# Side-chain swaps in a minibinder against pyridoxamine 5'-phosphate oxidase

The target is a pyridoxamine 5'-phosphate oxidase from Mycobacteriaceae, possibly a single domain of the protein. Its binding site combines a helix bearing hydrophobic side chains, neighbouring strand residues and a glycine-containing loop.

Target sequence: MMLQELDLLNRAEWMKLVRTASVGRLVFTAQALPAVHLVDFRWWRGDVVIRITDPAVLAATSRNRIVAFEADELDMDLQRGWSVTVVGHAQVITEVPDLMELSTLFSRPSVGGRCDYFVRIKTEKVTGRQLGRNQQSDSTFSATQFGDDQLDGTR

Starting binder, 87 residues: SDDEDDDVETLLTREERREMRRETIKEIERAHGLPPGDPEFIRKFMRQFKKNWPEFKKKLKKPETKEEARQAYYTFLMDLGKLALLE

Folding the sequences together gives this model.
């Protein structure tokens, strides 16, 4: 497999792919150092929402700080896969109706008294890439092949 | 009418709701290392309860059973605990 052959995805394409996954990687700054944490996530109202249990991670991602999030699925045998990276401001979700909806979406356990927090990452900058995009099953769509503003009209 | 019999207030008595609230506060205190009956935590929790109880009642889809009502109410109480801990 040649990872350097990843094609850029447009907004509709990477949104469709990211909705199929539920685990990703949060990238943030802790004490001036980069940190990476494996997190559960869901696509919710146009943004990534992650579930946080660690107070140190919650502190590092609250108060409108900028973070990155990455999710992928790779099948090395079929040489297919995708990767989506989101960079944006993170904020803790505090509205109770939203918390109730998210608790259902994440299928939360109802025991133990441990509190999870939900952090919303705004989709301010997104890069989506796909390996094997020209495979037959994906080529049945008449979709735009471009993933950013460098499309046809840069004049 | 019969529609009012399906909400949380009809399926869970006031005493049951009070007991669930007390027990949930204890669970949160234990899980987060707070002293039992911590006055500051309880004050924050009750502030969140008074703020959010009317909307919880309005937005809750009618539970069909007492167990569904109990689970929805427990989730609500846990959410209040989250908010109280953030303050």
């Amino acid at each position: 497999m040649m990872l350097q052959e990843l094609d850029l995805l447009n907004r509709a394409e990477w949104m469709k792919l990211v909705r199929t996954a539920s685990v990703g990687r949060l990238v943030f700054t802790a004490q001036a150092l980069p940190a990476v944490h494996l997190v559960d996530f869901r696509w919710w109202r146009g943004d990534v929402v992650i579930r946080i249990t660690d107070p140190a991670v919650l502190a590092a991602t609250s108060r409108n700080r900028i973070v990155a999030f990455e999710a992928d699925e790779l099948d090395m045998d079929l040489q297919r896969g995708w990767s989506v990276t989101v960079v944006g401001h993170a904020q803790v979700i505090t509205e109770v109706p939203d918390l109730m909806e998210l608790s259902t979406l994440f299928s939360r356990p109802s025991v133990g008294g441990r509190c999870d927090y939900f952090v919303r990452i705004k989709t301010e900058k997104v890069t989506g890439r796909q390996l094997g995009r020209n495979q037959q099953s994906d080529s049945t769509f008449s979709a735009t092949q471009f993933g950013d503003d460098q499309l046809d009209g840069t004049r | 009418s019969d529609d009012e019999d399906d909400d949380v207030e009809t399926l869970l008595t006031r005493e049951e709701r009070r007991e669930m609230r007390r027990e949930t506060i204890k669970e949160i205190e234990r899980a987060h290392g707070l002293p039992p009956g911590d006055p500051e935590f309880i004050r924050k929790f009750m502030r969140q309860f008074k703020k959010n109880w009317p909307e919880f009642k309005k937005k809750l889809k009618k539970p069909e059973t007492k167990e569904e009502a109990r689970q929805a109410y427990y989730t609500f109480l846990m959410d209040l605990g989250k908010l109280a801990l953030l303050e």

The target helix presents V96, L99 and M100, with T94 just before it, and the loop runs through G112, G113, R114, C115 and D116 into the strand residue Y117. The binder meets this surface mainly with helix 3, flanked by helices 1 and 2.

All structures and binding outcomes described here come from computation, and none has been measured. Each variant is made from, and compared with, the best design so far, called the baseline. Swaps are always in the binder.

## D to L at position 79

Swapping D to L at position 79 leaves the ranking about the same, and the baseline stands. In helix 3, D79 lies against target L99, while leucine also reaches M100. Binder K82, however, loses its backbone hydrogen bond to target Y117, which may offset the added hydrophobic contact.

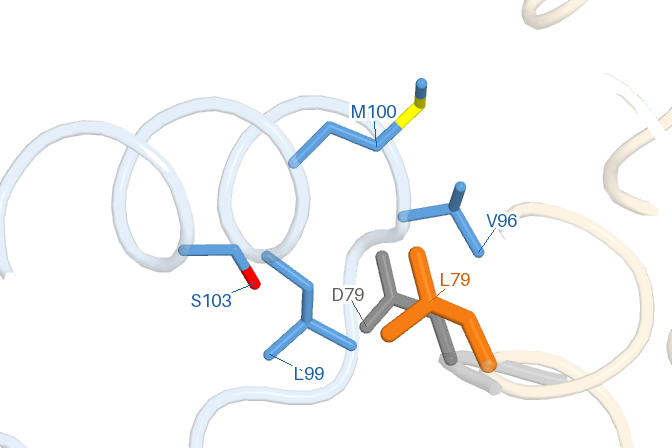
D to L at position 79, with the old side chain gray, the new one orange and target V96, L99, M100 and S103 blue. The close-ups each come from a single predicted structure, whose polar contacts are dashed; the discussion ignores those that don't recur across predictions.

## E to S at position 27

The variant with E to S at position 27 ranks worse. E27, in helix 1, only grazes target G112 and G113, yet with serine the binder cannot be placed reliably. Such light contacts do not explain the result.

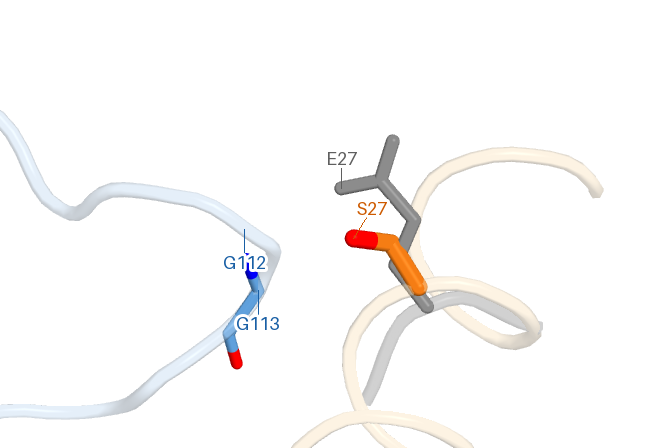
E to S at position 27, beside target G112 and G113.

## H to N at position 32 and K to E at position 82

Together, H to N at position 32 and K to E at position 82 come out behind in the prediction. In the baseline, H32 of helix 1 hydrogen-bonds to the target's C115 backbone. K82 of helix 3 rests on target C115, D116 and Y117, hydrogen-bonding to the latter two. The variant's placement is uncertain. Glutamate may be repelled by D116, but neither swap is tested alone.

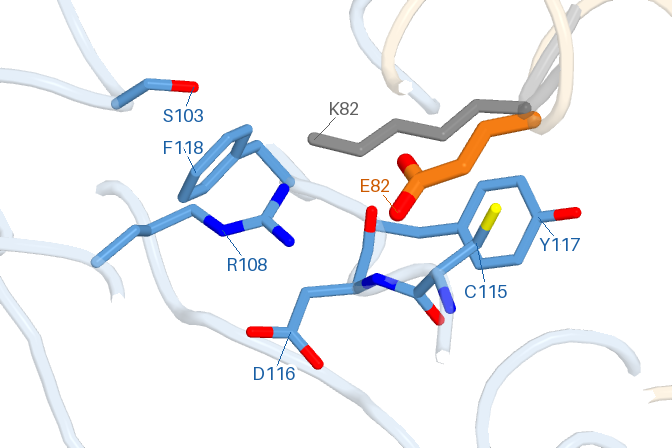
K to E at position 82, overlaid on the baseline pose, with target residues including C115, D116 and Y117.

## H to L at position 32 and Q to N at position 71

Combining H to L at position 32 with Q to N at position 71 is predicted to be damaging. Leucine cannot reproduce the histidine's hydrogen bond to target C115, while Q71, in helix 3, has no consistent target contact to lose. No dependable pose emerges, so the share of each swap stays open.

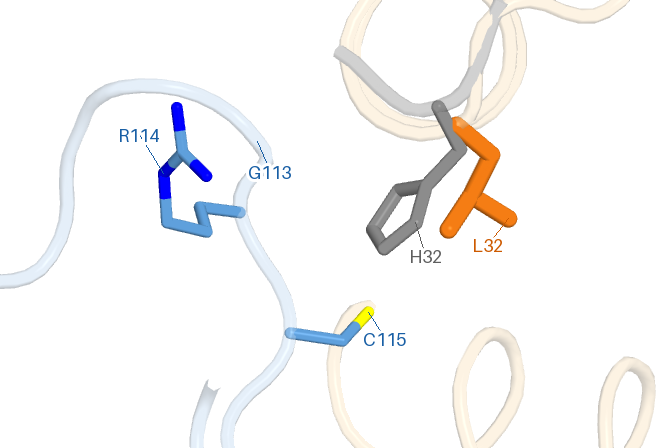
H to L at position 32, overlaid on the baseline pose, with target G113, R114 and C115.

## E to Q at position 27

With E to Q at position 27, the modelled interface deteriorates. Glutamine is about the size of the glutamate that skims target G112 and G113, but the binding mode becomes uncertain. Since serine also ranks worse, the negative charge may matter here.

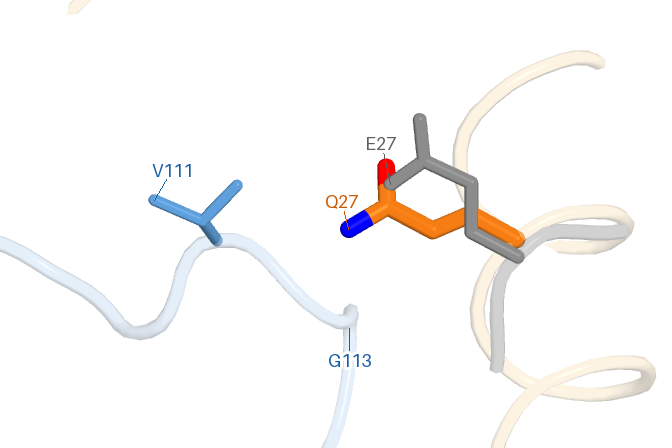
E to Q at position 27, near target V111 and G113.

## D to I at position 79

The swap of D to I at position 79 ranks far better and becomes the baseline. Where aspartate meets only target L99, isoleucine covers V96, L99 and M100, and binder A31 gains contact with target R114. Removing a charge from this hydrophobic patch probably helps, but leucine does that too without benefit. Shape therefore seems decisive, with isoleucine, branched close to the backbone, engaging V96 as leucine does not.

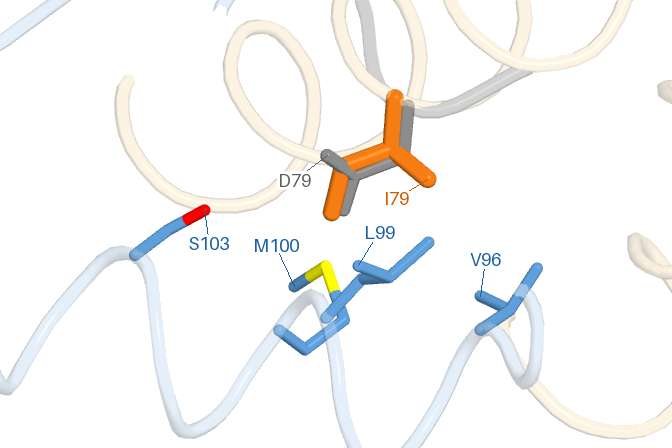
D to I at position 79, among target V96, L99, M100 and S103.

## F to K at position 56 and L to R at position 86

Pairing F to K at position 56 with L to R at position 86 falls far behind in the prediction. In the baseline, F56 of helix 2 sits on target M100, and L86 of helix 3 on target Y117. The variant has no well-defined pose, plausibly because charged groups suit one or both of these nonpolar contacts poorly.

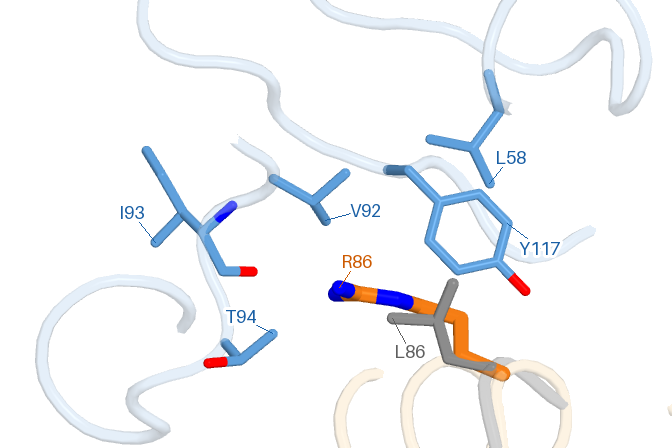
L to R at position 86, overlaid on the baseline pose, with target L58, V92, I93, T94 and Y117.

## L to I at position 85

Changing L to I at position 85 is predicted to be tolerated, with no clear gain, and is not kept. This helix 3 residue trades contact with target C115 for a glancing touch on Y117. Binder E27 and A31 lose their packing against target G113, and binder H32 its hydrogen bond to C115, suggesting that these loop contacts have some slack.

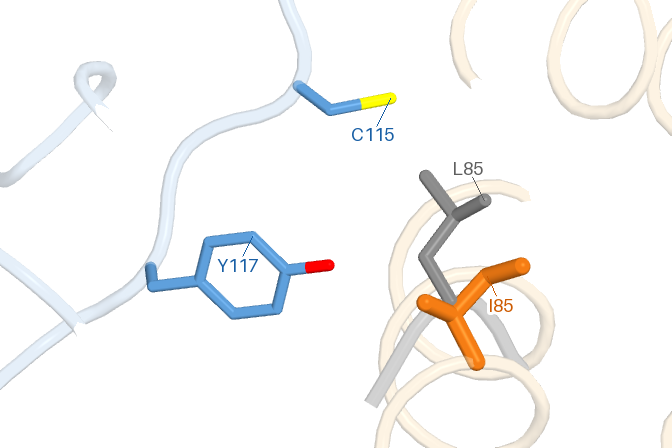
L to I at position 85, next to target C115 and Y117.

## F to W at position 56

The variant carrying F to W at position 56 ranks worse. Both rings lie against target M100, so the contacts offer no explanation. The bulkier indole may simply fit less comfortably.

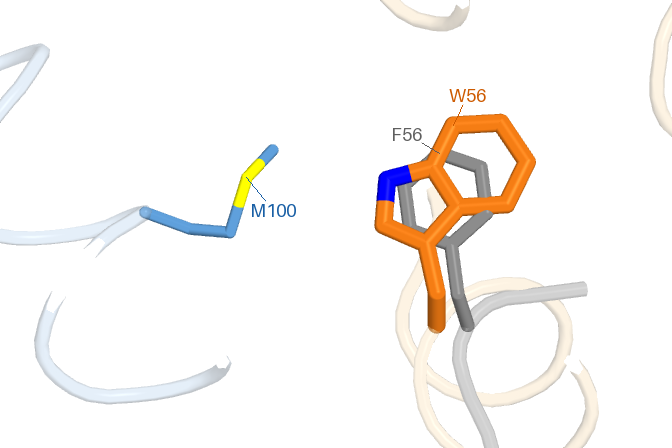
F to W at position 56, with target M100.

## L to R at position 83

The modelled interface deteriorates sharply with L to R at position 83. The helix 3 leucine nestles against target T94 and L99, whereas arginine leaves the binder without a reliable placement. A long, charged side chain is probably hard to accommodate against L99.

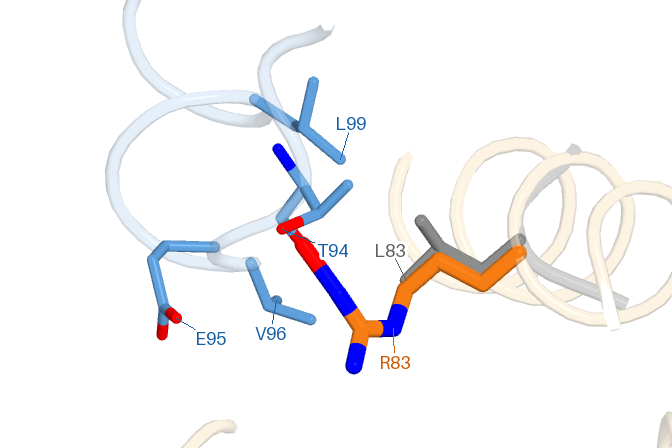
L to R at position 83, facing target T94, E95, V96 and L99.

## L to P at position 86

Swapping L to P at position 86 comes out behind in the prediction. Proline gives up the contact with target Y117 and may distort the end of helix 3. Binder I28, A31 and H32 also lose interactions with target R114 or C115. New contacts from binder K59 and F76 to target P97 and M100, respectively, apparently do not compensate.

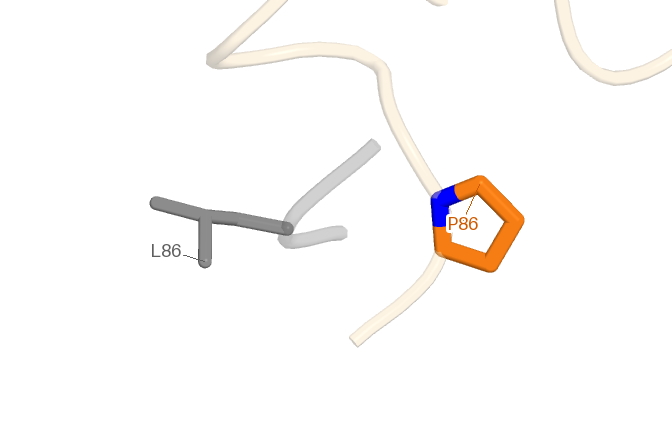
L to P at position 86, with the baseline binder overlaid on the new pose and no target residue near enough to draw.

## K to R at position 59

With K to R at position 59, the ranking is essentially unchanged and the baseline stays. Lysine, in helix 2, brushes target P97, while arginine leans on target M100. Binder A31 loses its contact with target R114, so gain and loss may cancel.

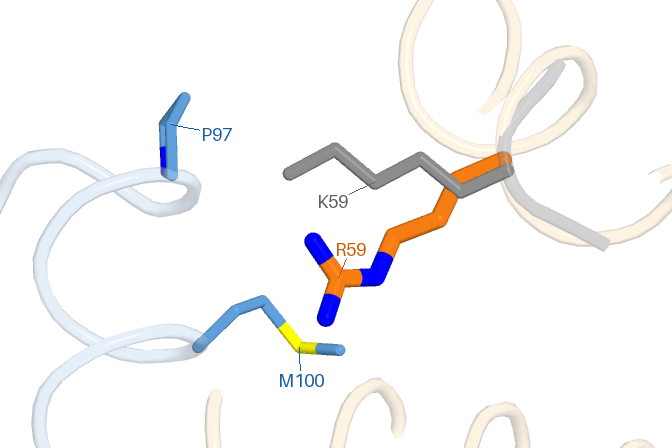
K to R at position 59, near target P97 and M100.

## F to A at position 76

The swap of F to A at position 76 is predicted to be very damaging. The helix 3 phenylalanine covers target V96, while alanine makes no lasting contact. Binder I79 also loses V96, and binder A31 and H32 lose interactions with the target loop. Although binder F56 picks up V96 and binder K59 picks up M100, the ring at position 76 appears important for seating helix 3.

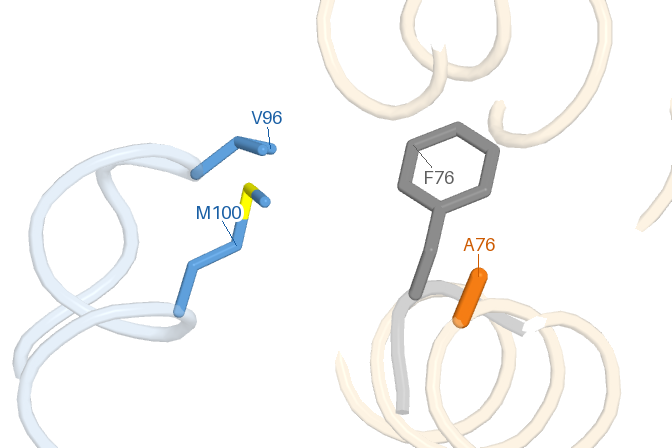
F to A at position 76, with target V96 and M100.

## G to K at position 81 and L to M at position 83

The variant with G to K at position 81 and L to M at position 83 ranks far worse. In the baseline's helix 3, G81 just reaches target C115 and L83 contacts target T94 and L99. The variant's pose is unresolved. Lysine might crowd the loop, or flexible methionine might fill the leucine's space poorly, and these effects cannot be separated.

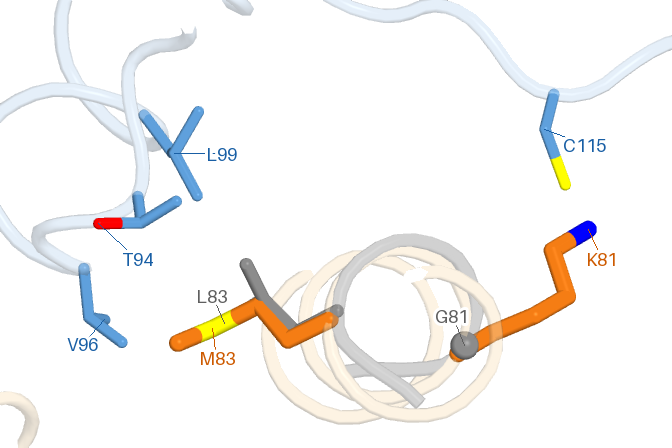
G to K at position 81 and L to M at position 83, with target T94, V96, L99 and C115.

## A to E at position 31 and A to L at position 72

The modelled interface improves with A to E at position 31 and A to L at position 72, and both enter the baseline. In helix 3, L72 settles against target M100, which alanine scarcely reaches, and binder F76 joins it there. In helix 1, E31 touches target G113 and R114 more lightly than alanine does. Binder E27 and M78 lose contact with G113, and binder H32 loses its hydrogen bond to target C115. Fuller burial of M100 or attraction between E31 and R114 could outweigh these losses, but neither swap can be credited alone.

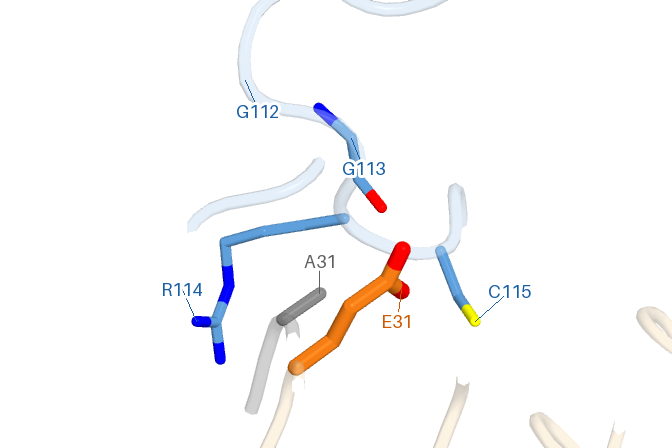
A to E at position 31, alongside target G112, G113, R114 and C115.

## I to T at position 79 and L to F at position 80

Combining I to T at position 79 with L to F at position 80 comes out far behind in the prediction. Baseline I79 spans target V96, L99 and M100, while its neighbour L80 only skims V96. No trustworthy pose remains. Threonine keeps the branching but is smaller and polar, and phenylalanine adds bulk, so either could upset the fit.

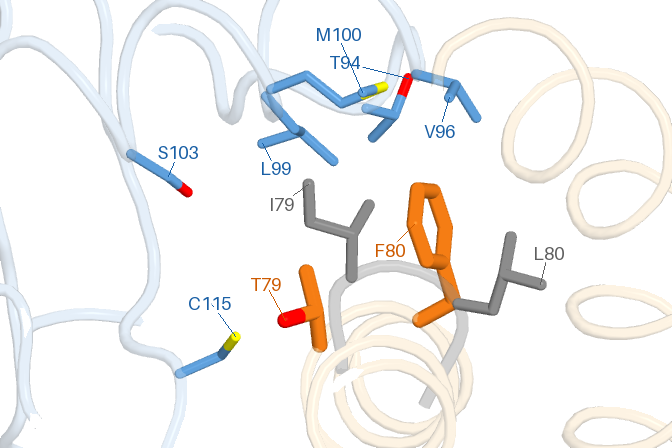
I to T at position 79 and L to F at position 80, with target residues including V96, L99 and M100.

## H to F at position 32

Changing H to F at position 32 ranks about level with the baseline and is not carried forward. Histidine lies against target C115, whereas phenylalanine finds no stable partner, and binder K82 loses contact with target D116. The histidine's hydrogen bond is already absent from this baseline, which may leave little to lose.

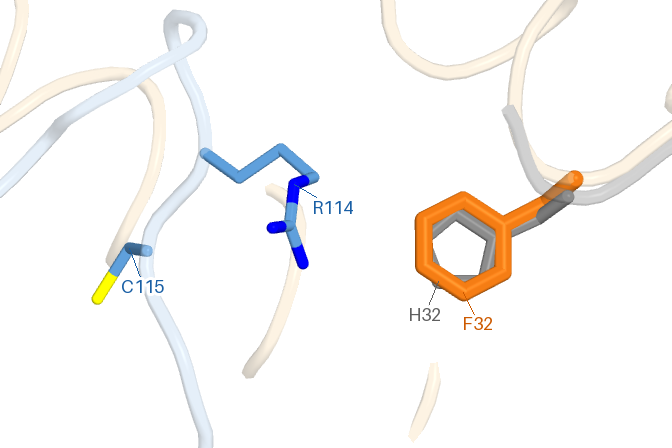
H to F at position 32, near target R114 and C115.

## K to A at position 82

The swap of K to A at position 82 is predicted to be advantageous and is kept. Alanine gives up target D116 but retains contact with C115 and Y117, including the hydrogen bond from its own backbone to Y117. Binder H32 now hydrogen-bonds to the backbone of target G113 and C115, and binder M78 regains G113. The smaller side chain may let the loop sit closer.

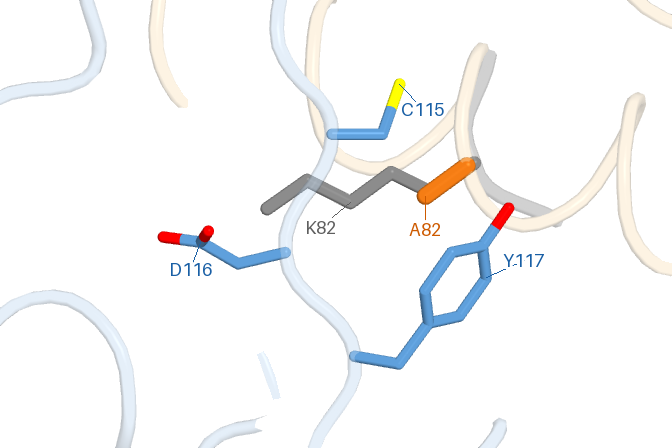
K to A at position 82, with target C115, D116 and Y117.

## The final design

The best-ranked design carries A to E at position 31, A to L at position 72, D to I at position 79 and K to A at position 82. It ranks far better than the start, and its interface is predicted with confidence.

Final sequence: SDDEDDDVETLLTREERREMRRETIKEIEREHGLPPGDPEFIRKFMRQFKKNWPEFKKKLKKPETKEEARQLYYTFLMILGALALLE

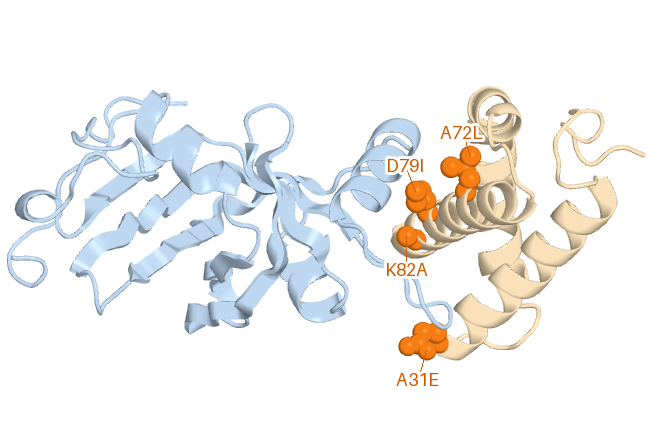
The whole final complex, with the target pale blue, the binder pale orange and side chains that differ from the start as orange spheres.

## What this target wants from a binder

The predictions favor closely fitted hydrophobic cover over target V96, L99 and M100. On the binder, this means isoleucine at 79, phenylalanine at 76 and 56, and leucine at 83. Leucine at 72 extends the cover, although its benefit is seen only together with glutamate at 31. Shape counts as well as hydrophobicity, since leucine at 79 brings no gain and tryptophan at 56 ranks worse.

Along the target loop and Y117, the predictions favor a small alanine at binder position 82, leucine at 86 and glutamate at 27. Binder I28, E31, M78 and L85 line the loop in the final model, and H32 hydrogen-bonds to its backbone, though some variants lose such bonding without penalty.

The swaps to avoid are those that remove the ring at 76, put arginine at 83 or proline at 86, or neutralize position 27. Paired swaps also caution, less directly, against positive charge at 56, 81 or 86, negative charge at 82, a polar residue at 79 and extra bulk at 80.